# Nanobody substitutions at a glycoside hydrolase interface

The target is a glycoside hydrolase from a Verrucomicrobiota bacterium.

Target sequence: MKKNITRETNQQSAAGDQLLTSPVRFEFESATAKAVGVAGTFNEWDPSVAGMHPDGEGRWVRELILPPGTYEYRFVVDGEWADDPRAIESTENPFGGRNAVLKVAAPTCDR

Starting nanobody, numbered sequentially: QVQLVESGGGLVQTGGSLRLSCAASGRYFRILNFGWFRQAPGKEREFVSSISALDGSTFYANSVKGRFTISRDNAKNTVYLQMNSLKAEDTAVYYCAADPRLNIPIRSEEDADYWGQGTQVTVSS

Computed backbone of the complex, before any changes:
């Protein structure tokens, strides 16, 4: 069970015999950030539980297991909210930025 | 739209207590730092207290330390200011304030972008 926003690796391609959605993988690139988090509808927009881990060379990652559904999120970078620059789909928020929209598909078993 | 609505103000005797509430509209309550400010007649609006969204840290003006307590209830989308041992000098309009810049604690008016309309607190002998 995995997932993501700007998932670039595997994603939830529905190849194979998965019965559950893979975890969602969130990624944020910054060579200068000292702390990055991801908050959104899946954690009630709570920045205090949102921490991501550096994956080396300026990349921050976090994987969450999310049920099928539609979610909105943003990153928190050194205590400042930031849009996901790789979001394909987004919606305006009341703070002058955009929430990324993430759709997690139901699992498939037709393979 | 972020909307802040204060309540709980009123008339109270010296030494008494009041609890102010600030209800925040919308689903973004948790992303905001919150603060309380007050303005007495003829004076500049001054900082009273604030609470951080990132770690729950609280800050107090020296004049209220030990008497006032700020808190937040995420289930009710509400911030409180418990005011104990009230003095005549606490008489003012109290304003709730909020800001999404998580790394800048609210300590002055420039630290907050969103404001309520205020609630009057009057402390009489």
């Amino acid at each position: 069970m995995k997932k993501n926003i700007t998932r670039e690796t595997n994603q939830q391609s529905a190849a194979g015999d998965q019965l559950l959605t893979s975890p969602v993988r969130f990624e944020f690139e910054s060579a200068t950030a000292k702390a990055v988090g991801v908050a959104g509808t899946f954690n009630e927009w709570d920045p205090s539980v949102a921490g991501m881990h550096p994956d080396g060379e300026g990349r921050w990652v976090r994987e969450l297991i999310l049920p099928p559904g539609t979610y909105e999120y943003r990153f928190v970078v050194d205590g400042e909210w930031a849009d996901d620059p790789r979001a394909i789909e987004s919606t305006e928020n009341p703070f002058g930025g955009r929430n990324a929209v993430l759709k997690v598909a139901a699992p498939t078993c037709d393979r | 739209q972020v909307q802040l609505v204060e309540s709980g103000g009123g008339l109270v005797q010296t030494g008494g207590s009041l609890r102010l509430s600030c209800a925040a509209s919308g689903r973004y309550f948790r992303i905001l730092n919150f603060g309380w400010f007050r303005q007495a007649p003829g004076k500049e609006r001054e900082f009273v207290s604030s609470i951080s969204a990132l770690d729950g840290s609280t800050f107090y003006a020296n004049s209220v330390k030990g008497r006032f307590t700020i808190s937040r209830d995420n289930a009710k989308n509400t911030v409180y200011l418990q005011m104990n041992s009230l003095k005549a000098e606490d008489t003012a309009v109290y304003y709730c304030a909020a800001d999404p810049r998580l790394n800048i604690p609210i300590r002055s008016e420039e630290d907050a972008d969103y404001w309520g309309q205020g609630t009057q607190v009057t402390v009489s002998s």

All structures and binding outcomes here are computed predictions, and none has been checked by experiment.

## 1. Mutant Y28R

With Y28R installed, the nanobody is predicted to be a far inferior binder to the starting design. In CDR1, Tyr28 lies against target Trp45, Pro94 and Phe95 and hydrogen-bonds to Asn99. With a flexible, charged arginine replacing that ring, no reliable bound arrangement emerges.

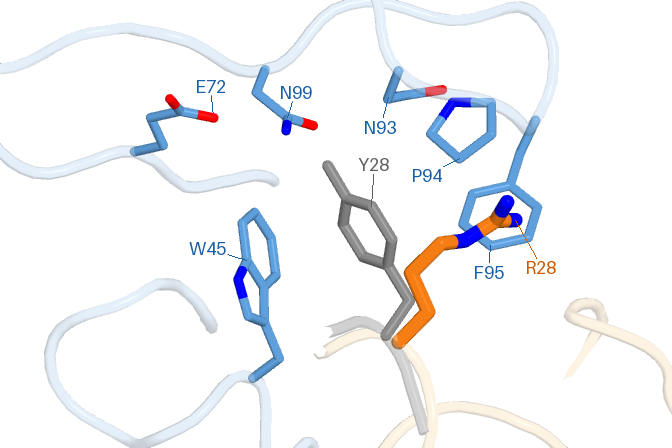
Y28R is overlaid on the earlier pose near target Trp45, Phe95 and Asn99, with the old side chain gray, the new one orange and target residues blue. Here and below, any dashes link polar atoms that lie close in one sampled model; only those that persist from model to model count as bonds in the text.

## 2. Mutant R27P

Tighter binding to the target is computed for R27P. This CDR1 substitution gives up a salt bridge to target Glu72, and Pro27 only grazes target Trp45. The contacts do not explain the gain, although proline may hold the loop in a favorable shape. This mutant becomes the running best.

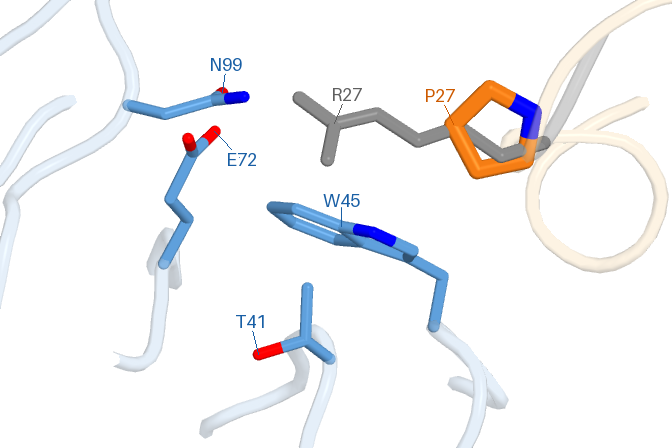
R27P is shown with target Trp45 and Glu72.

## 3. Mutant Y28S

The predicted effect of Y28S on binding, judged against the running best, is a large reduction. The nanobody can no longer be placed with confidence. Serine keeps a hydroxyl but is probably too short to reach target Asn99 or cover Trp45, Pro94 and Phe95.

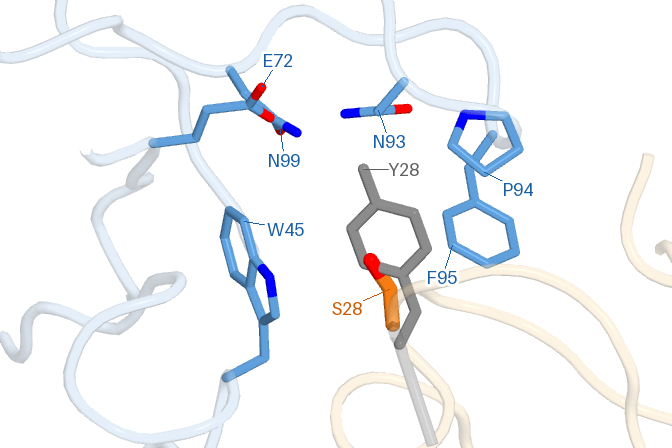
Y28S is shown with target Trp45, Pro94, Phe95 and Asn99.

## 4. Mutant I31V, N103T

With I31V and N103T installed, the nanobody is expected to be a superior binder. In CDR1, Val31 keeps isoleucine's packing against target Trp45, Trp81 and Phe95 and adds a backbone hydrogen bond to Trp81. In CDR3, Thr103 trades a backbone hydrogen bond with target Gly79 for packing and a backbone bond to Glu80.

Elsewhere, binder Val2 gains contact with target Pro94, binder Pro100 loses its bond to target Trp81, and binder Leu102 loses its bond to target Gly79 and its contact with Val76. Neither substitution can be credited alone, and both are carried forward.

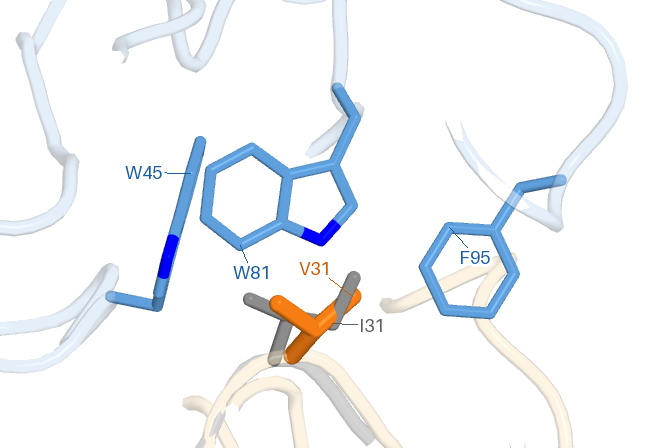
I31V is shown with target Trp45, Trp81 and Phe95.

## 5. Mutant P27R, L54G

Much weaker binding is computed for P27R with L54G. Binder Arg27 restores the salt bridge to target Glu72, but glycine in CDR2 removes leucine's packing against target Pro47 and Gly79. Binder Val31 also loses its backbone bond to target Trp81. Both substitutions may contribute.

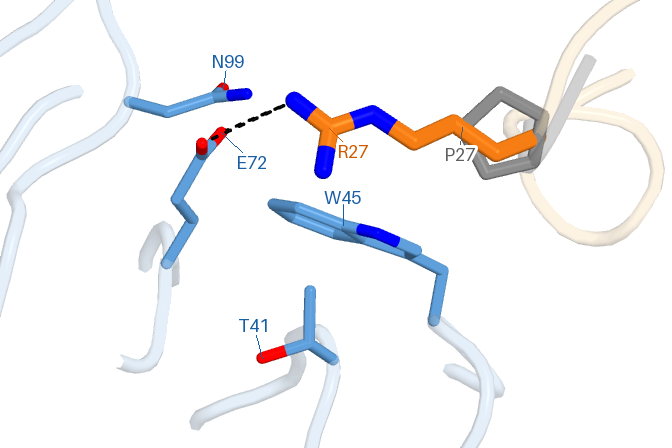
P27R is shown with target Trp45 and Glu72.

## 6. Mutant L102Q

Against the running best, the modelled effect of L102Q is a large reduction in binding. In CDR3, Leu102 rests on target Pro47, Gly79 and Trp81 and makes a backbone hydrogen bond to Glu80. Glutamine yields no dependable complex, perhaps because its amide suits this nonpolar patch poorly.

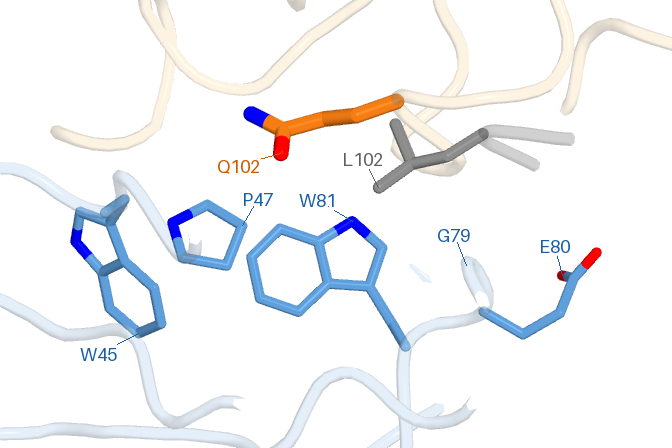
L102Q is shown with target Pro47, Gly79, Glu80 and Trp81.

## 7. Mutant L102P

With L102P installed, the nanobody is predicted to be an inferior binder. Proline still meets target Gly79 and Trp81 but loses the Pro47 contact and the bond to Glu80, plausibly through shorter reach and a constrained backbone. Binder Val2 also loses its packing against target Pro94, and binder Val31 its bond to target Trp81.

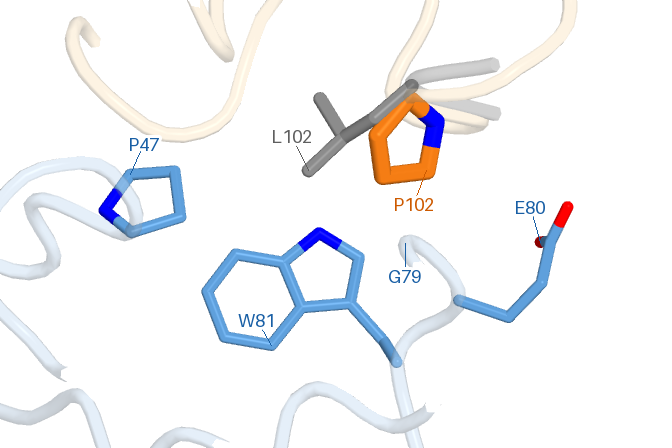
L102P is shown with target Pro47, Gly79, Glu80 and Trp81.

## 8. Mutant Y28R

Much weaker binding is computed for Y28R, now made alongside binder Pro27, Val31 and Thr103. The placement is again uncertain, so the retained substitutions apparently cannot make up for tyrosine's contacts with target Trp45, Pro94, Phe95 and Asn99.

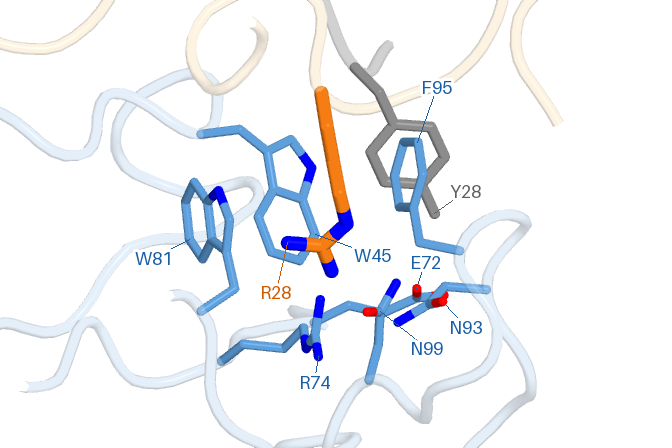
Y28R is overlaid on the earlier pose near target Trp45, Phe95 and Asn99.

## 9. Mutant L102I

The predicted effect of L102I on binding, relative to the running best, is a large reduction. Isoleucine keeps the packing against target Pro47, Gly79 and Trp81 but loses the backbone bond to Glu80, while binder Leu54 loses its packing against target Pro47. Hydrophobicity alone seems insufficient, and branching next to the backbone may disturb the fit.

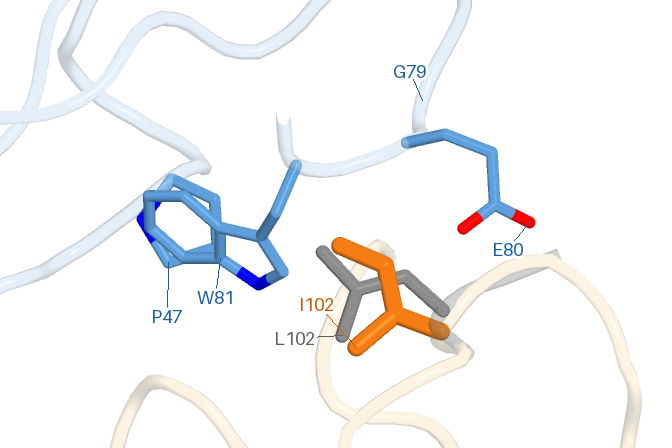
L102I is shown with target Pro47, Gly79, Glu80 and Trp81.

## 10. Mutant Y28F

With Y28F installed, the nanobody is expected to be a far inferior binder. Phenylalanine retains a ring that could cover target Trp45, Pro94 and Phe95, yet no convincing complex results. Only the hydroxyl is missing, which suggests that the hydrogen bond to target Asn99 matters greatly.

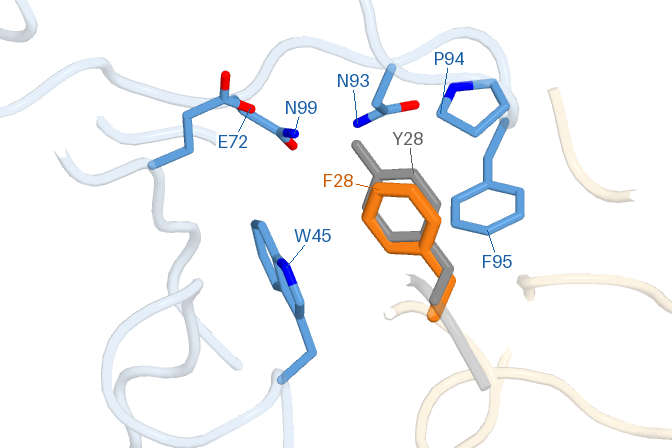
Y28F is shown with target Trp45, Pro94, Phe95 and Asn99.

## 11. Mutant R101Y

Much weaker binding is computed for R101Y. Arginine and tyrosine at this CDR3 position both only brush target Glu80, so direct contacts do not explain the result. Losing a positive charge near an acidic stretch of the target is one possible cause.

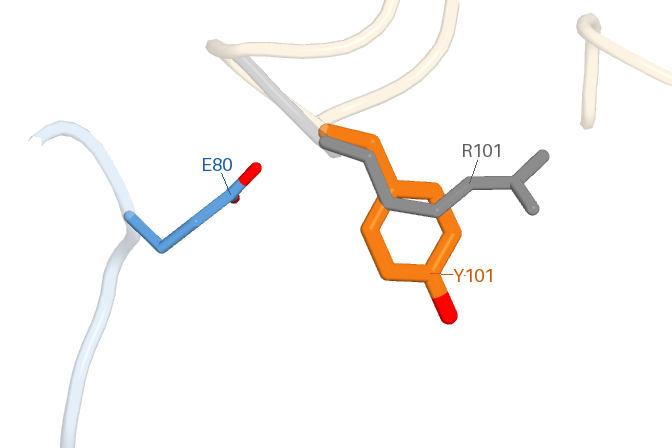
R101Y is shown with target Glu80.

## 12. Mutant Y28F, L54G

Judged against the running best, Y28F with L54G brings a large reduction in predicted binding. The pair removes the tyrosine hydroxyl near target Asn99 and the leucine covering target Pro47 and Gly79, and the bound orientation is unresolved. Y28F does this alone, so the cost of L54G remains unknown.

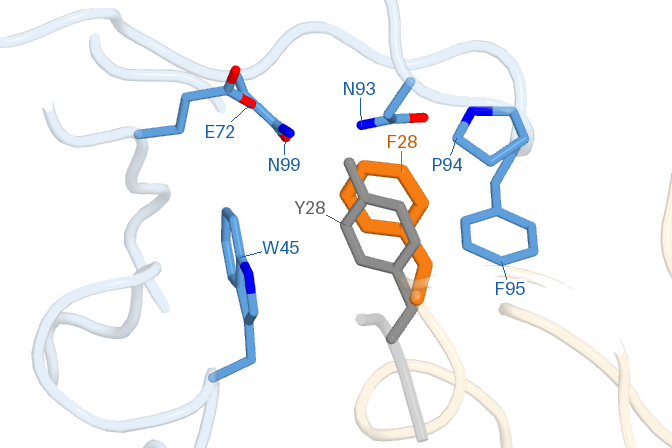
Y28F is shown with target Trp45, Pro94, Phe95 and Asn99.

## 13. Mutant Y28Q, L32I

With Y28Q and L32I installed, the nanobody is predicted to be a far inferior binder. Both original CDR1 residues lean on target Phe95, and the mutant cannot be positioned reliably. The other substitutions at binder position 28 suggest that losing tyrosine is enough, but L32I is not tested alone.

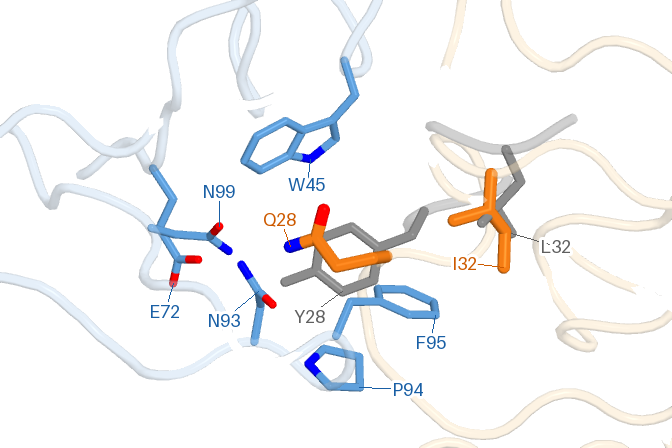
Y28Q and L32I are shown with target Trp45, Phe95 and Asn99.

## 14. Mutant Y28D

Much weaker binding is computed for Y28D, with no trustworthy model of the complex. Aspartate puts a short, charged group where tyrosine covers target Trp45, Pro94 and Phe95, probably forfeiting both that packing and the bond to Asn99.

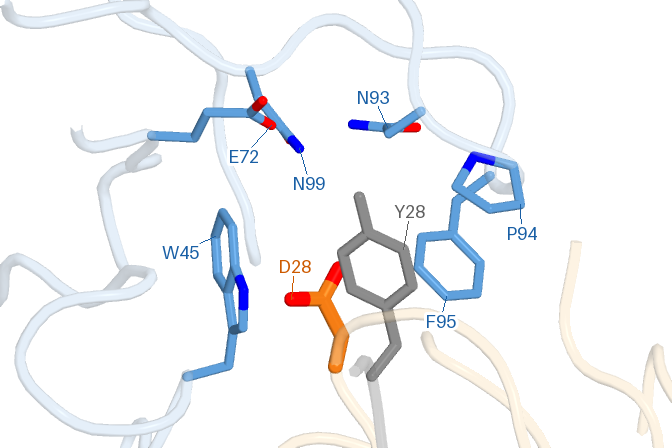
Y28D is overlaid on the earlier pose near target Trp45, Phe95 and Asn99.

## 15. Mutant R30G

The modelled effect of R30G on binding, compared with the running best, is a large reduction. In CDR1, Arg30 forms salt bridges with target Glu44 and Asp46, whereas glycine merely skims that loop. Binder Val2 also loses its packing against target Pro94. The missing charge pairing is the likely cause, although glycine may also loosen CDR1.

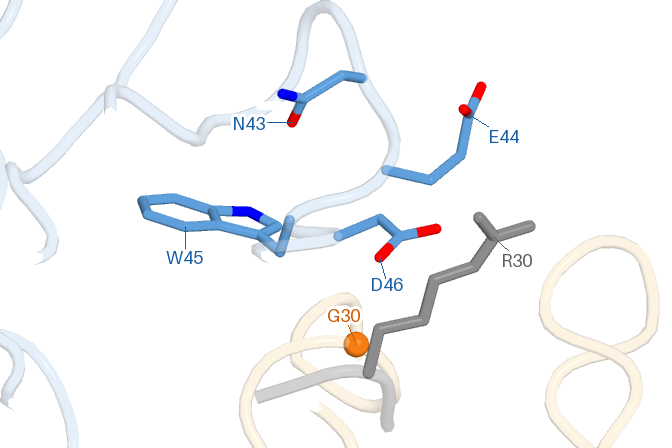
R30G is shown with target Glu44, Trp45 and Asp46.

## 16. Mutant T103L

With T103L installed, the nanobody is expected to be a roughly equivalent binder. Leucine keeps the packing against target Gly79 and Glu80 and the backbone bond to Glu80, but lacks threonine's side-chain hydrogen bond. New packing of binder Leu102 against target Glu80 may compensate. The running best keeps Thr103.

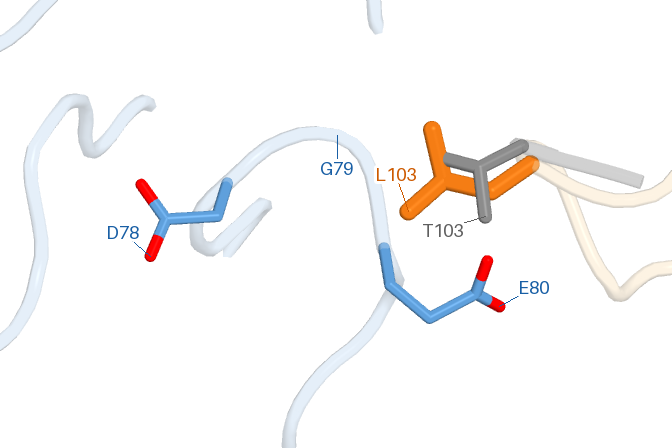
T103L is shown with target Asp78, Gly79 and Glu80.

## 17. Mutant P100Y

Much weaker binding is computed for P100Y. Both residues at this CDR3 position contact target Phe95, but binder Val2 loses its packing against target Pro94, and binder Val31 its bond to target Trp81. A bulky ring on a freer backbone may displace neighboring parts of the interface.

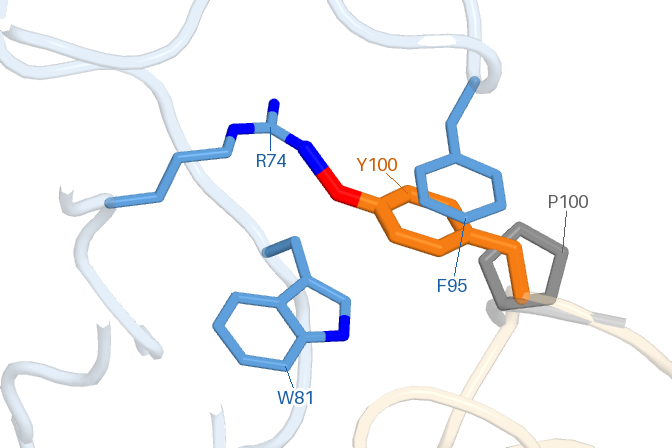
P100Y is shown with target Arg74, Trp81 and Phe95.

## 18. Mutant P27N

The predicted effect of P27N on binding, judged against the running best, is a large reduction. Proline and asparagine each make only marginal contact with target Trp45, so contacts offer no explanation. Proline's advantage over both arginine and asparagine is consistent with a role in shaping CDR1 next to binder Tyr28.

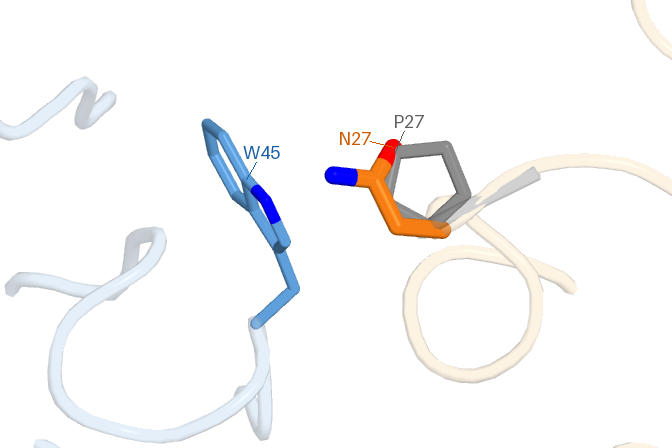
P27N is shown with target Trp45.

## 19. Mutant V31Y

With V31Y installed, the nanobody is predicted to be a superior binder. In CDR1, Tyr31 preserves valine's packing against target Trp45, Trp81 and Phe95 and the backbone bond to Trp81, and adds a hydrogen bond to target Arg74. The ring probably suits this aromatic cluster while carrying a hydroxyl to a polar partner beyond valine's reach. This mutant becomes the running best.

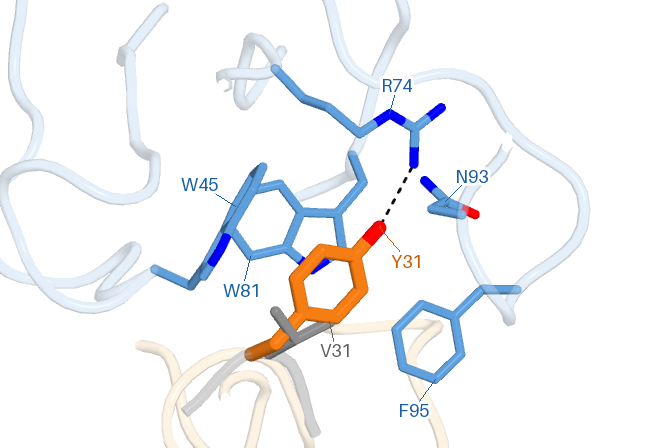
V31Y is shown with target Trp45, Arg74, Trp81 and Phe95.

## Final design and target preferences

The best design overall carries R27P, I31Y and N103T relative to the start. It is predicted to bind far better than the starting nanobody, with a confidently modelled interface.

Final sequence: QVQLVESGGGLVQTGGSLRLSCAASGPYFRYLNFGWFRQAPGKEREFVSSISALDGSTFYANSVKGRFTISRDNAKNTVYLQMNSLKAEDTAVYYCAADPRLTIPIRSEEDADYWGQGTQVTVSS

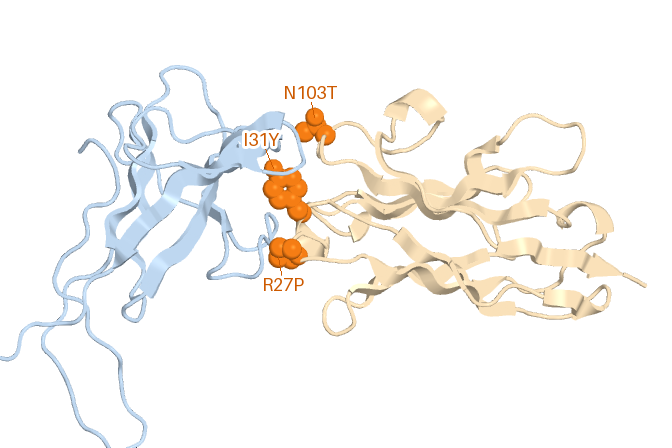
The final complex has the target pale blue and the binder pale orange, with side chains that differ from the start as orange spheres.

The predictions favor a binder that covers target Trp45, Trp81 and Phe95 while hydrogen-bonding to nearby polar residues. Tyrosines at binder positions 28 and 31 do both, reaching target Asn99 and Arg74 respectively. Also favored are a positive side chain at binder position 30, facing target Glu44 and Asp46, and leucine at 102, fitting against target Pro47, Gly79 and Trp81.

Around this core, the models prefer proline at binder positions 27 and 100 and arginine at 101. Position 103 accepts threonine or leucine, both of which keep the backbone bond to target Glu80. Binder Val2, Leu32, Leu54 and Tyr114 add packing, but their individual importance is untested.

The predictions argue against replacing binder Tyr28 or Leu102, even with close relatives, removing the Arg30 side chain, or assuming that a loop residue with little target contact is free to change.